A tyrosine in a surface loop, followed in sequence by a run of acidic and amide side chains, marks this site on a NADAR domain-containing protein from Pseudomonadota. The binder was a helical minibinder of 78 residues. All structures and binding effects described here were computed, and experiments might tell a different story.

Target sequence: MLITDQPMECHGLDTPERVCFYEQDFYVLSNFSAFKVRWGPYTFDTSEHLYHWRRFFLAGGPICDRICDQIIRSTSAHEAFKLAQTNKSHQVEHWDDLKVDEMREILRLKASQHEYVRRKLLATDDRELVENSWRDDFWGWGPNRDGKNMLGKLWMELRAELRSSPVVVGA

Starting binder sequence: SEEEVKRELLEAYDEITKNFDLTEKQKEYLLSNTKWLQKEEAGNMSVQDKKLYLLHVLWFFVSDEDFEKIKALIDEIM

This is the structural model for those sequences.
Amino acid sequence: MLITDQPMECHGLDTPERVCFYEQDFYVLSNFSAFKVRWGPYTFDTSEHLYHWRRFFLAGGPICDRICDQIIRSTSAHEAFKLAQTNKSHQVEHWDDLKVDEMREILRLKASQHEYVRRKLLATDDRELVENSWRDDFWGWGPNRDGKNMLGKLWMELRAELRSSPVVVGA
Amino acid sequence: SEEEVKRELLEAYDEITKNFDLTEKQKEYLLSNTKWLQKEEAGNMSVQDKKLYLLHVLWFFVSDEDFEKIKALIDEIM
Repeated sequence: MLITDQPMECHGLDTPERVCFYEQDFYVLSNFSAFKVRWGPYTFDTSEHLYHWRRFFLAGGPICDRICDQIIRSTSAHEAFKLAQTNKSHQVEHWDDLKVDEMREILRLKASQHEYVRRKLLATDDRELVENSWRDDFWGWGPNRDGKNMLGKLWMELRAELRSSPVVVGA
Repeated sequence: SEEEVKRELLEAYDEITKNFDLTEKQKEYLLSNTKWLQKEEAGNMSVQDKKLYLLHVLWFFVSDEDFEKIKALIDEIM
């Protein structure tokens, strides 16, 4: 099955050198996984909710306040994504210049708040981490496996940081 | 219970494959993930977590229209 011609050829691709993390043992690294993330006084059901909420929170104003309220209340990461795409024209100006730093902080919050996420991240050892998403060629691998995979790159950055600066428990 | 969750997952698989026009590779992929959800590695996941996982996997390979219908179906079963 050719990944370029179909929206779903995306499973069973792990190798000794690569983790494709949107499914199974490492799905916790996906923004859609059900790990709540706290940011300030707010709690988000997934990192996907928080990511899209930030797009409108940074813009501010009554329209964006309502969009933010809809996003945080949405019952799935899929609905949060749809709300954000429907309202894209209201997002903060120059979001493309901000989004990588925003995602980096979000992943740090997720890892700091969930020991299980840290444990699974470190269990990937030194393998390449790839969000194997047919739909997204900036954050993931895209339909042709030539996307930027920025989500995977940020996870590998965080993995390296955790290894080089381990917390000494009980010392 | 484990047996109840297994039954619900298999029922969801059967109903989705009967009611939606999936390719054989898509059916194989969906089956692989319903089996993974029954493994010890997924043992910490609540029933709700397993439901959201299944919706996550399906979102990547079905149309937006089919996804909404499948979500309604899974909500009924699980």

In the starting model, binder helix 2 lay along that loop, from target Tyr22 to Asp25. Helix 3 met the target's aromatic Tyr27, Phe32, His78 and Phe81, and helix 4 reached its His78 and Lys82. Each mutation was made on the best design so far.

The first mutation, F67N, was predicted to weaken binding and was dropped. Binder Phe67, on helix 4, had rested against target His78, and with asparagine there the binder could not be placed reliably. A small polar amide is probably a poor substitute for a ring lying against histidine.

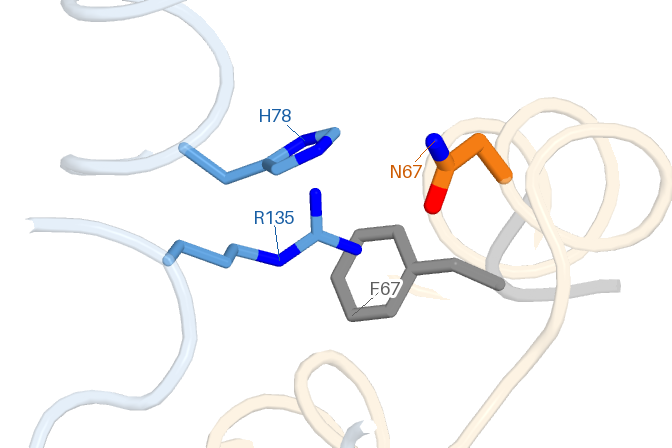
F67N laid onto the earlier pose near target His78 and Arg135, with the old side chain gray, the new one orange and target residues blue. In every panel, a dashed line is a polar contact in that particular model; only those that persist from model to model count as bonds in the text.

H56L was also expected to give a weaker binder, so the starting design stayed. Binder His56, on helix 3, had hydrogen-bonded to the backbone of target Tyr22 while leaning on target Phe32. The leucine design had no trustworthy binding mode. Leucine can fill space but its side chain cannot hydrogen-bond, which may explain the loss.

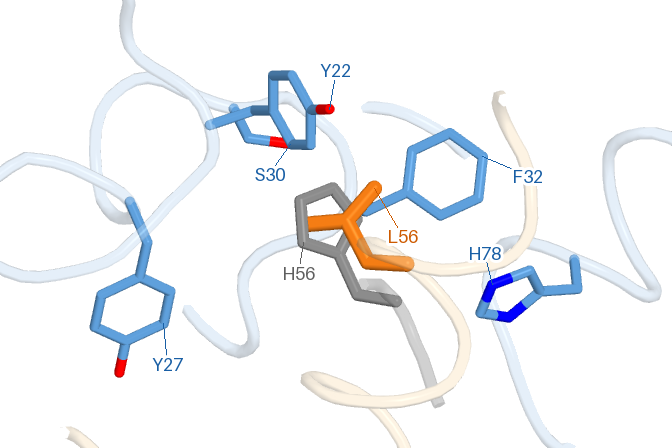
H56L among target Tyr22, Tyr27, Ser30, Phe32 and His78.

E41V left predicted binding about the same and was not kept. Glu41, in a binder loop, had sat close to the like charge of target Asp25, which valine only grazed. Removing the charge brought no clear benefit, so any repulsion was perhaps mild.

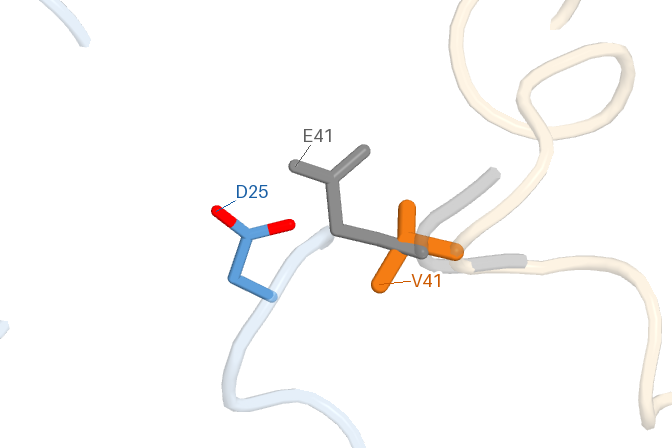
E41V beside target Asp25.

E28Q was predicted to strengthen binding, and this became the best design so far. Neither glutamate nor glutamine at this helix 2 position kept a lasting contact with the target. The mutation removed a negative charge, but the contacts did not explain the gain.

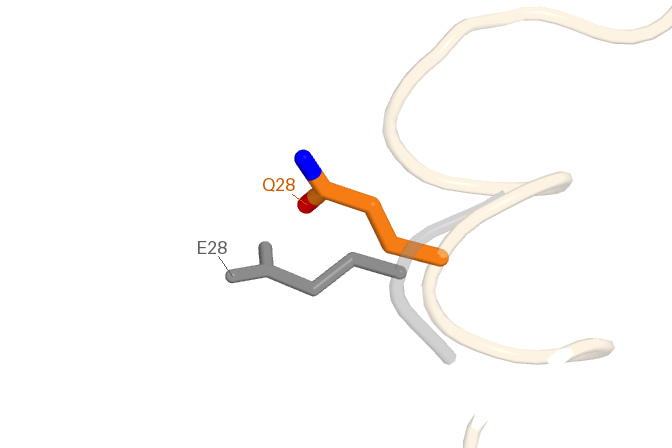
E28Q, with no target residue near enough to be drawn.

With Gln28 in place, F60V made little difference to predicted binding and was set aside. Binder Phe60, in the loop after helix 3, had lain against target Tyr22, Ser133 and Trp134. Valine touched target Pro7, His11, Tyr22 and Trp134, and its backbone hydrogen-bonded to that tryptophan. A large ring seemed unnecessary here.

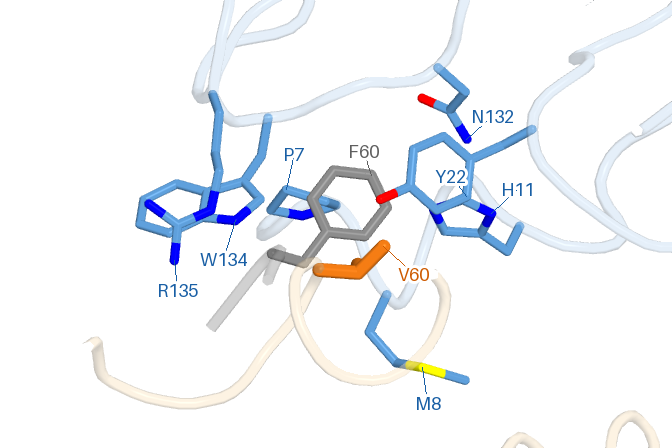
F60V with nearby target residues, including Pro7, His11, Tyr22 and Trp134.

The Y53I design was expected to be a much weaker binder and was discarded. Binder Tyr53, on helix 3, had packed against target Glu23 and Tyr27 and hydrogen-bonded to the backbone of target Gln24. With isoleucine, the binder's placement became uncertain. This short, branched side chain lacks both the ring and the hydroxyl, and either loss could have mattered.

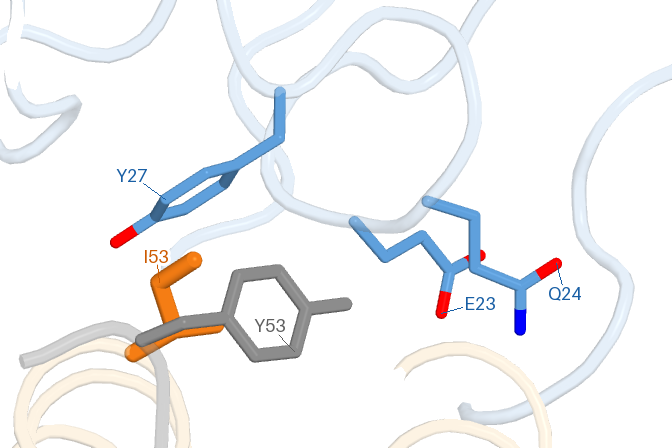
Y53I next to target Glu23, Gln24 and Tyr27.

N44Y was predicted to strengthen binding and joined E28Q in the best design so far. Asn44, in the binder loop before helix 3, had made no persistent contact, whereas tyrosine reached target Phe35 and Tyr116. Elsewhere, binder Lys25 settled against target Met8, and binder Met45 against target Tyr27. An aromatic ring is a natural partner for such a patch, although the benefit could also have come from removing asparagine from the loop.

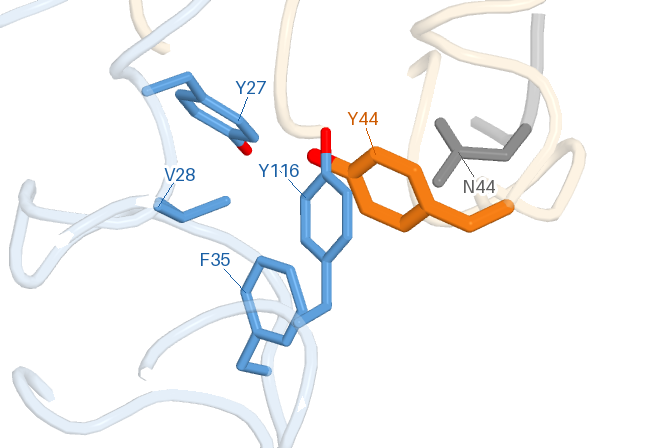
N44Y with target Tyr27, Val28, Phe35 and Tyr116.

L55Y had no clear effect on predicted binding and was not retained. Binder Leu55, on helix 3, had no stable contact with the target, and the larger tyrosine found none either.

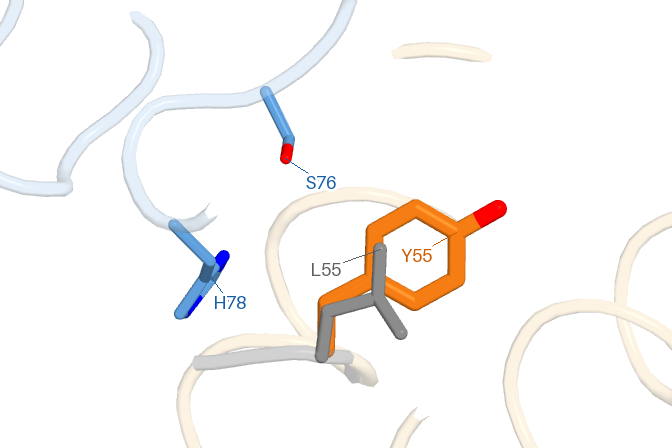
L55Y near target Ser76 and His78.

L55Q, at the same position, was likewise expected to bind about as well, and leucine stayed. Glutamine also failed to engage the target, suggesting that this position was largely indifferent to aliphatic, aromatic or polar character.

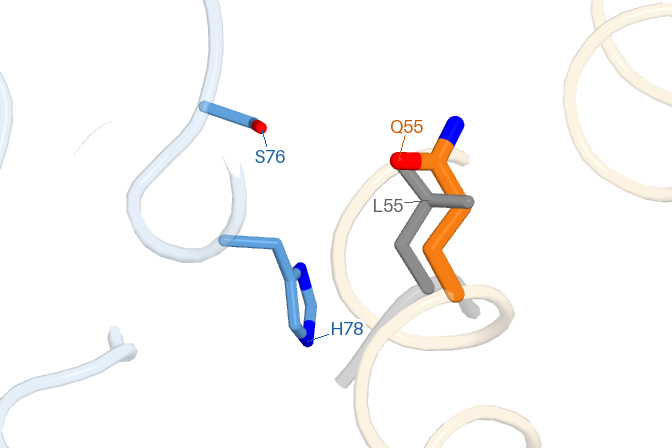
L55Q near target Ser76 and His78.

Y44M left predicted binding essentially unchanged, so Tyr44 was kept. Methionine gave up the packing against target Phe35 and Tyr116. The contacts of binder Lys25 and Met45 went too, as did the packing of binder Tyr29 on target Glu23. In exchange, binder Tyr29 and Trp36 met target Cys10 and Tyr27, respectively, and binder Asn33 hydrogen-bonded to target Glu23. These gains may have compensated, but aromatic packing alone could not explain the advantage over asparagine.

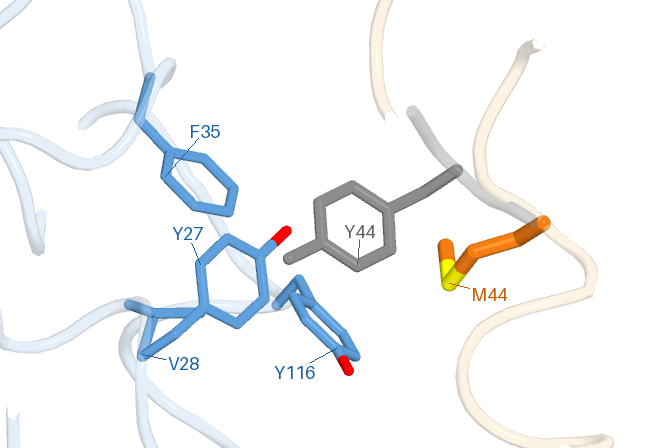
Y44M with target Tyr27, Val28, Phe35 and Tyr116.

S63Q was predicted to be neutral for binding and was not carried forward. Ser63, in the binder loop before helix 4, had only brushed target Met1, and glutamine held no regular contact. Target Met8 gained binder Phe60 and Phe61 as neighbors while losing binder Lys25, apparently an even trade.

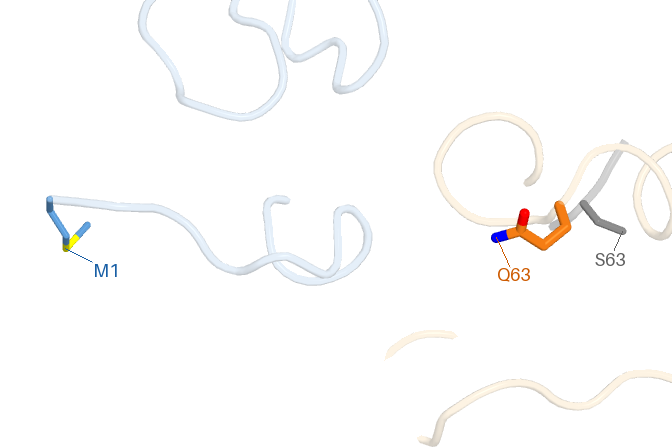
S63Q near target Met1.

K71R was expected neither to strengthen nor to weaken binding, and lysine remained. Binder Lys71, on helix 4, had hydrogen-bonded to target Thr75. Arginine kept the charge but merely skimmed target Ser76 and His78, while binder Phe60 picked up target His11. The lysine's hydrogen bond seemed dispensable.

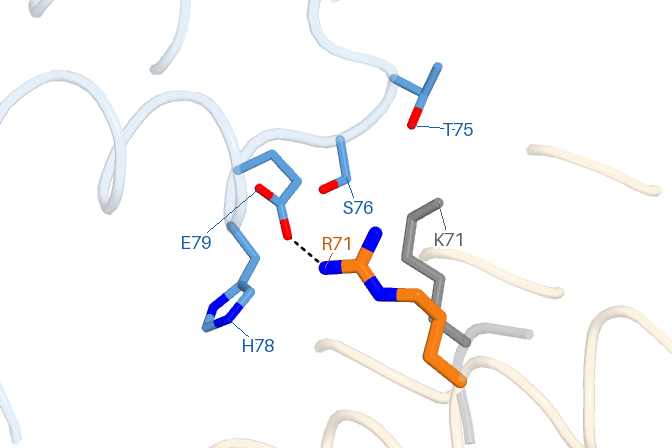
K71R beside target Thr75, Ser76, His78 and Glu79.

F60P was predicted to strengthen binding greatly, and it was added to the best design so far. Binder Phe60 had been touching target Pro7, Tyr22, Ser133, Trp134 and Arg135, with a hydrogen bond from its backbone to Trp134. Proline kept only the packing against Tyr22 and Trp134. Farther away, binder Tyr29 gained a hydrogen bond to target Glu23, binder Trp36 packed against target Asp25, and binder Tyr44 reached target Val28. Since valine had made no difference in an earlier design, smaller size alone was an unlikely cause. Proline restricts the backbone, and it may have held the loop in a shape that seated the rest of the binder better.

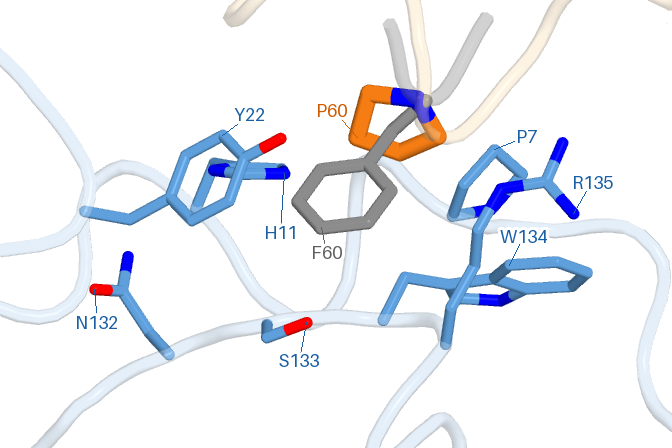
F60P with surrounding target residues, including Pro7, Tyr22, Ser133, Trp134 and Arg135.

Y53V was predicted to weaken binding severely and was rejected. Valine still touched target Tyr27, but it lost the tyrosine's packing against target Glu23 and the hydrogen bond to the backbone of target Gln24. The binder shifted, and its His56 gained a hydrogen bond to target Tyr27. On helix 2, binder Lys25 left target Met8, while binder Tyr29 and Asn33 lost their hydrogen bonds to target Glu23 and Gln24. Together with the isoleucine result, this suggested that Tyr53 kept the binder in register along the target loop.

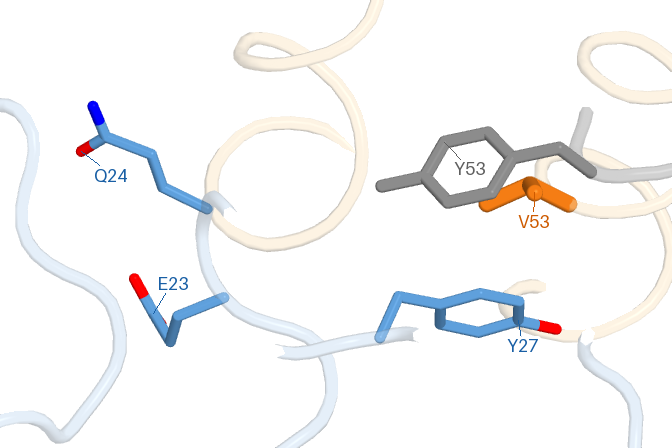
Y53V next to target Glu23, Gln24 and Tyr27.

The Y44R design was expected to be a comparable binder, and tyrosine again stayed. Arginine still lay against target Phe35 and Tyr116, as its long chain and flat guanidinium group allow, but it no longer touched target Val28. Binder Lys25 and Met45 lost their packing against target Met8 and Tyr27 at no evident cost.

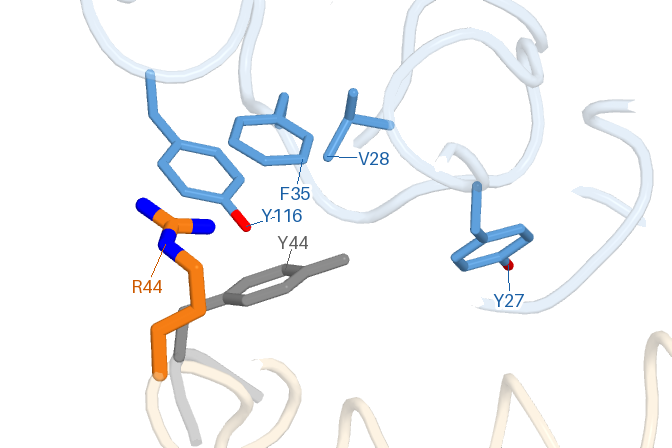
Y44R with target Tyr27, Val28, Phe35 and Tyr116.

The best design overall was E28Q/N44Y/F60P. Its interface was modelled with confidence, and it was expected to be a much stronger binder than the starting design.

Final binder sequence: SEEEVKRELLEAYDEITKNFDLTEKQKQYLLSNTKWLQKEEAGYMSVQDKKLYLLHVLWPFVSDEDFEKIKALIDEIM

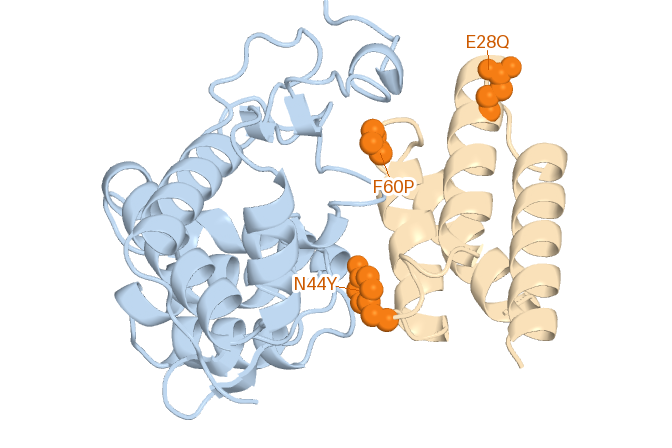
The whole final complex, with the target pale blue, the binder pale orange and the side chains that differ from the start as orange spheres.

Against this target, the predictions favored keeping rings at binder positions 53, 56 and 67. Tyr53 and His56 each combined packing on target aromatics with a hydrogen bond to the target loop's backbone, and Phe67 covered target His78. Around them, binder Tyr29, Ser32, Asn33 and Trp36 hydrogen-bonded along target Glu23 to Asp25, binder Trp59 sat against target Phe32, His78 and Phe81, and binder Glu68 formed a salt bridge with target Lys82. Those surrounding positions were never mutated, so their importance was not tested.

The predictions also favored proline at binder position 60, glutamine over glutamate at 28, and a side chain longer than asparagine at 44, where tyrosine, methionine and arginine did about equally well. Positions 41, 55, 63 and 71 tolerated the mutations tried. The changes they argued against were a small polar residue at 67, leucine at 56 and, above all, a short, branched aliphatic side chain in place of Tyr53.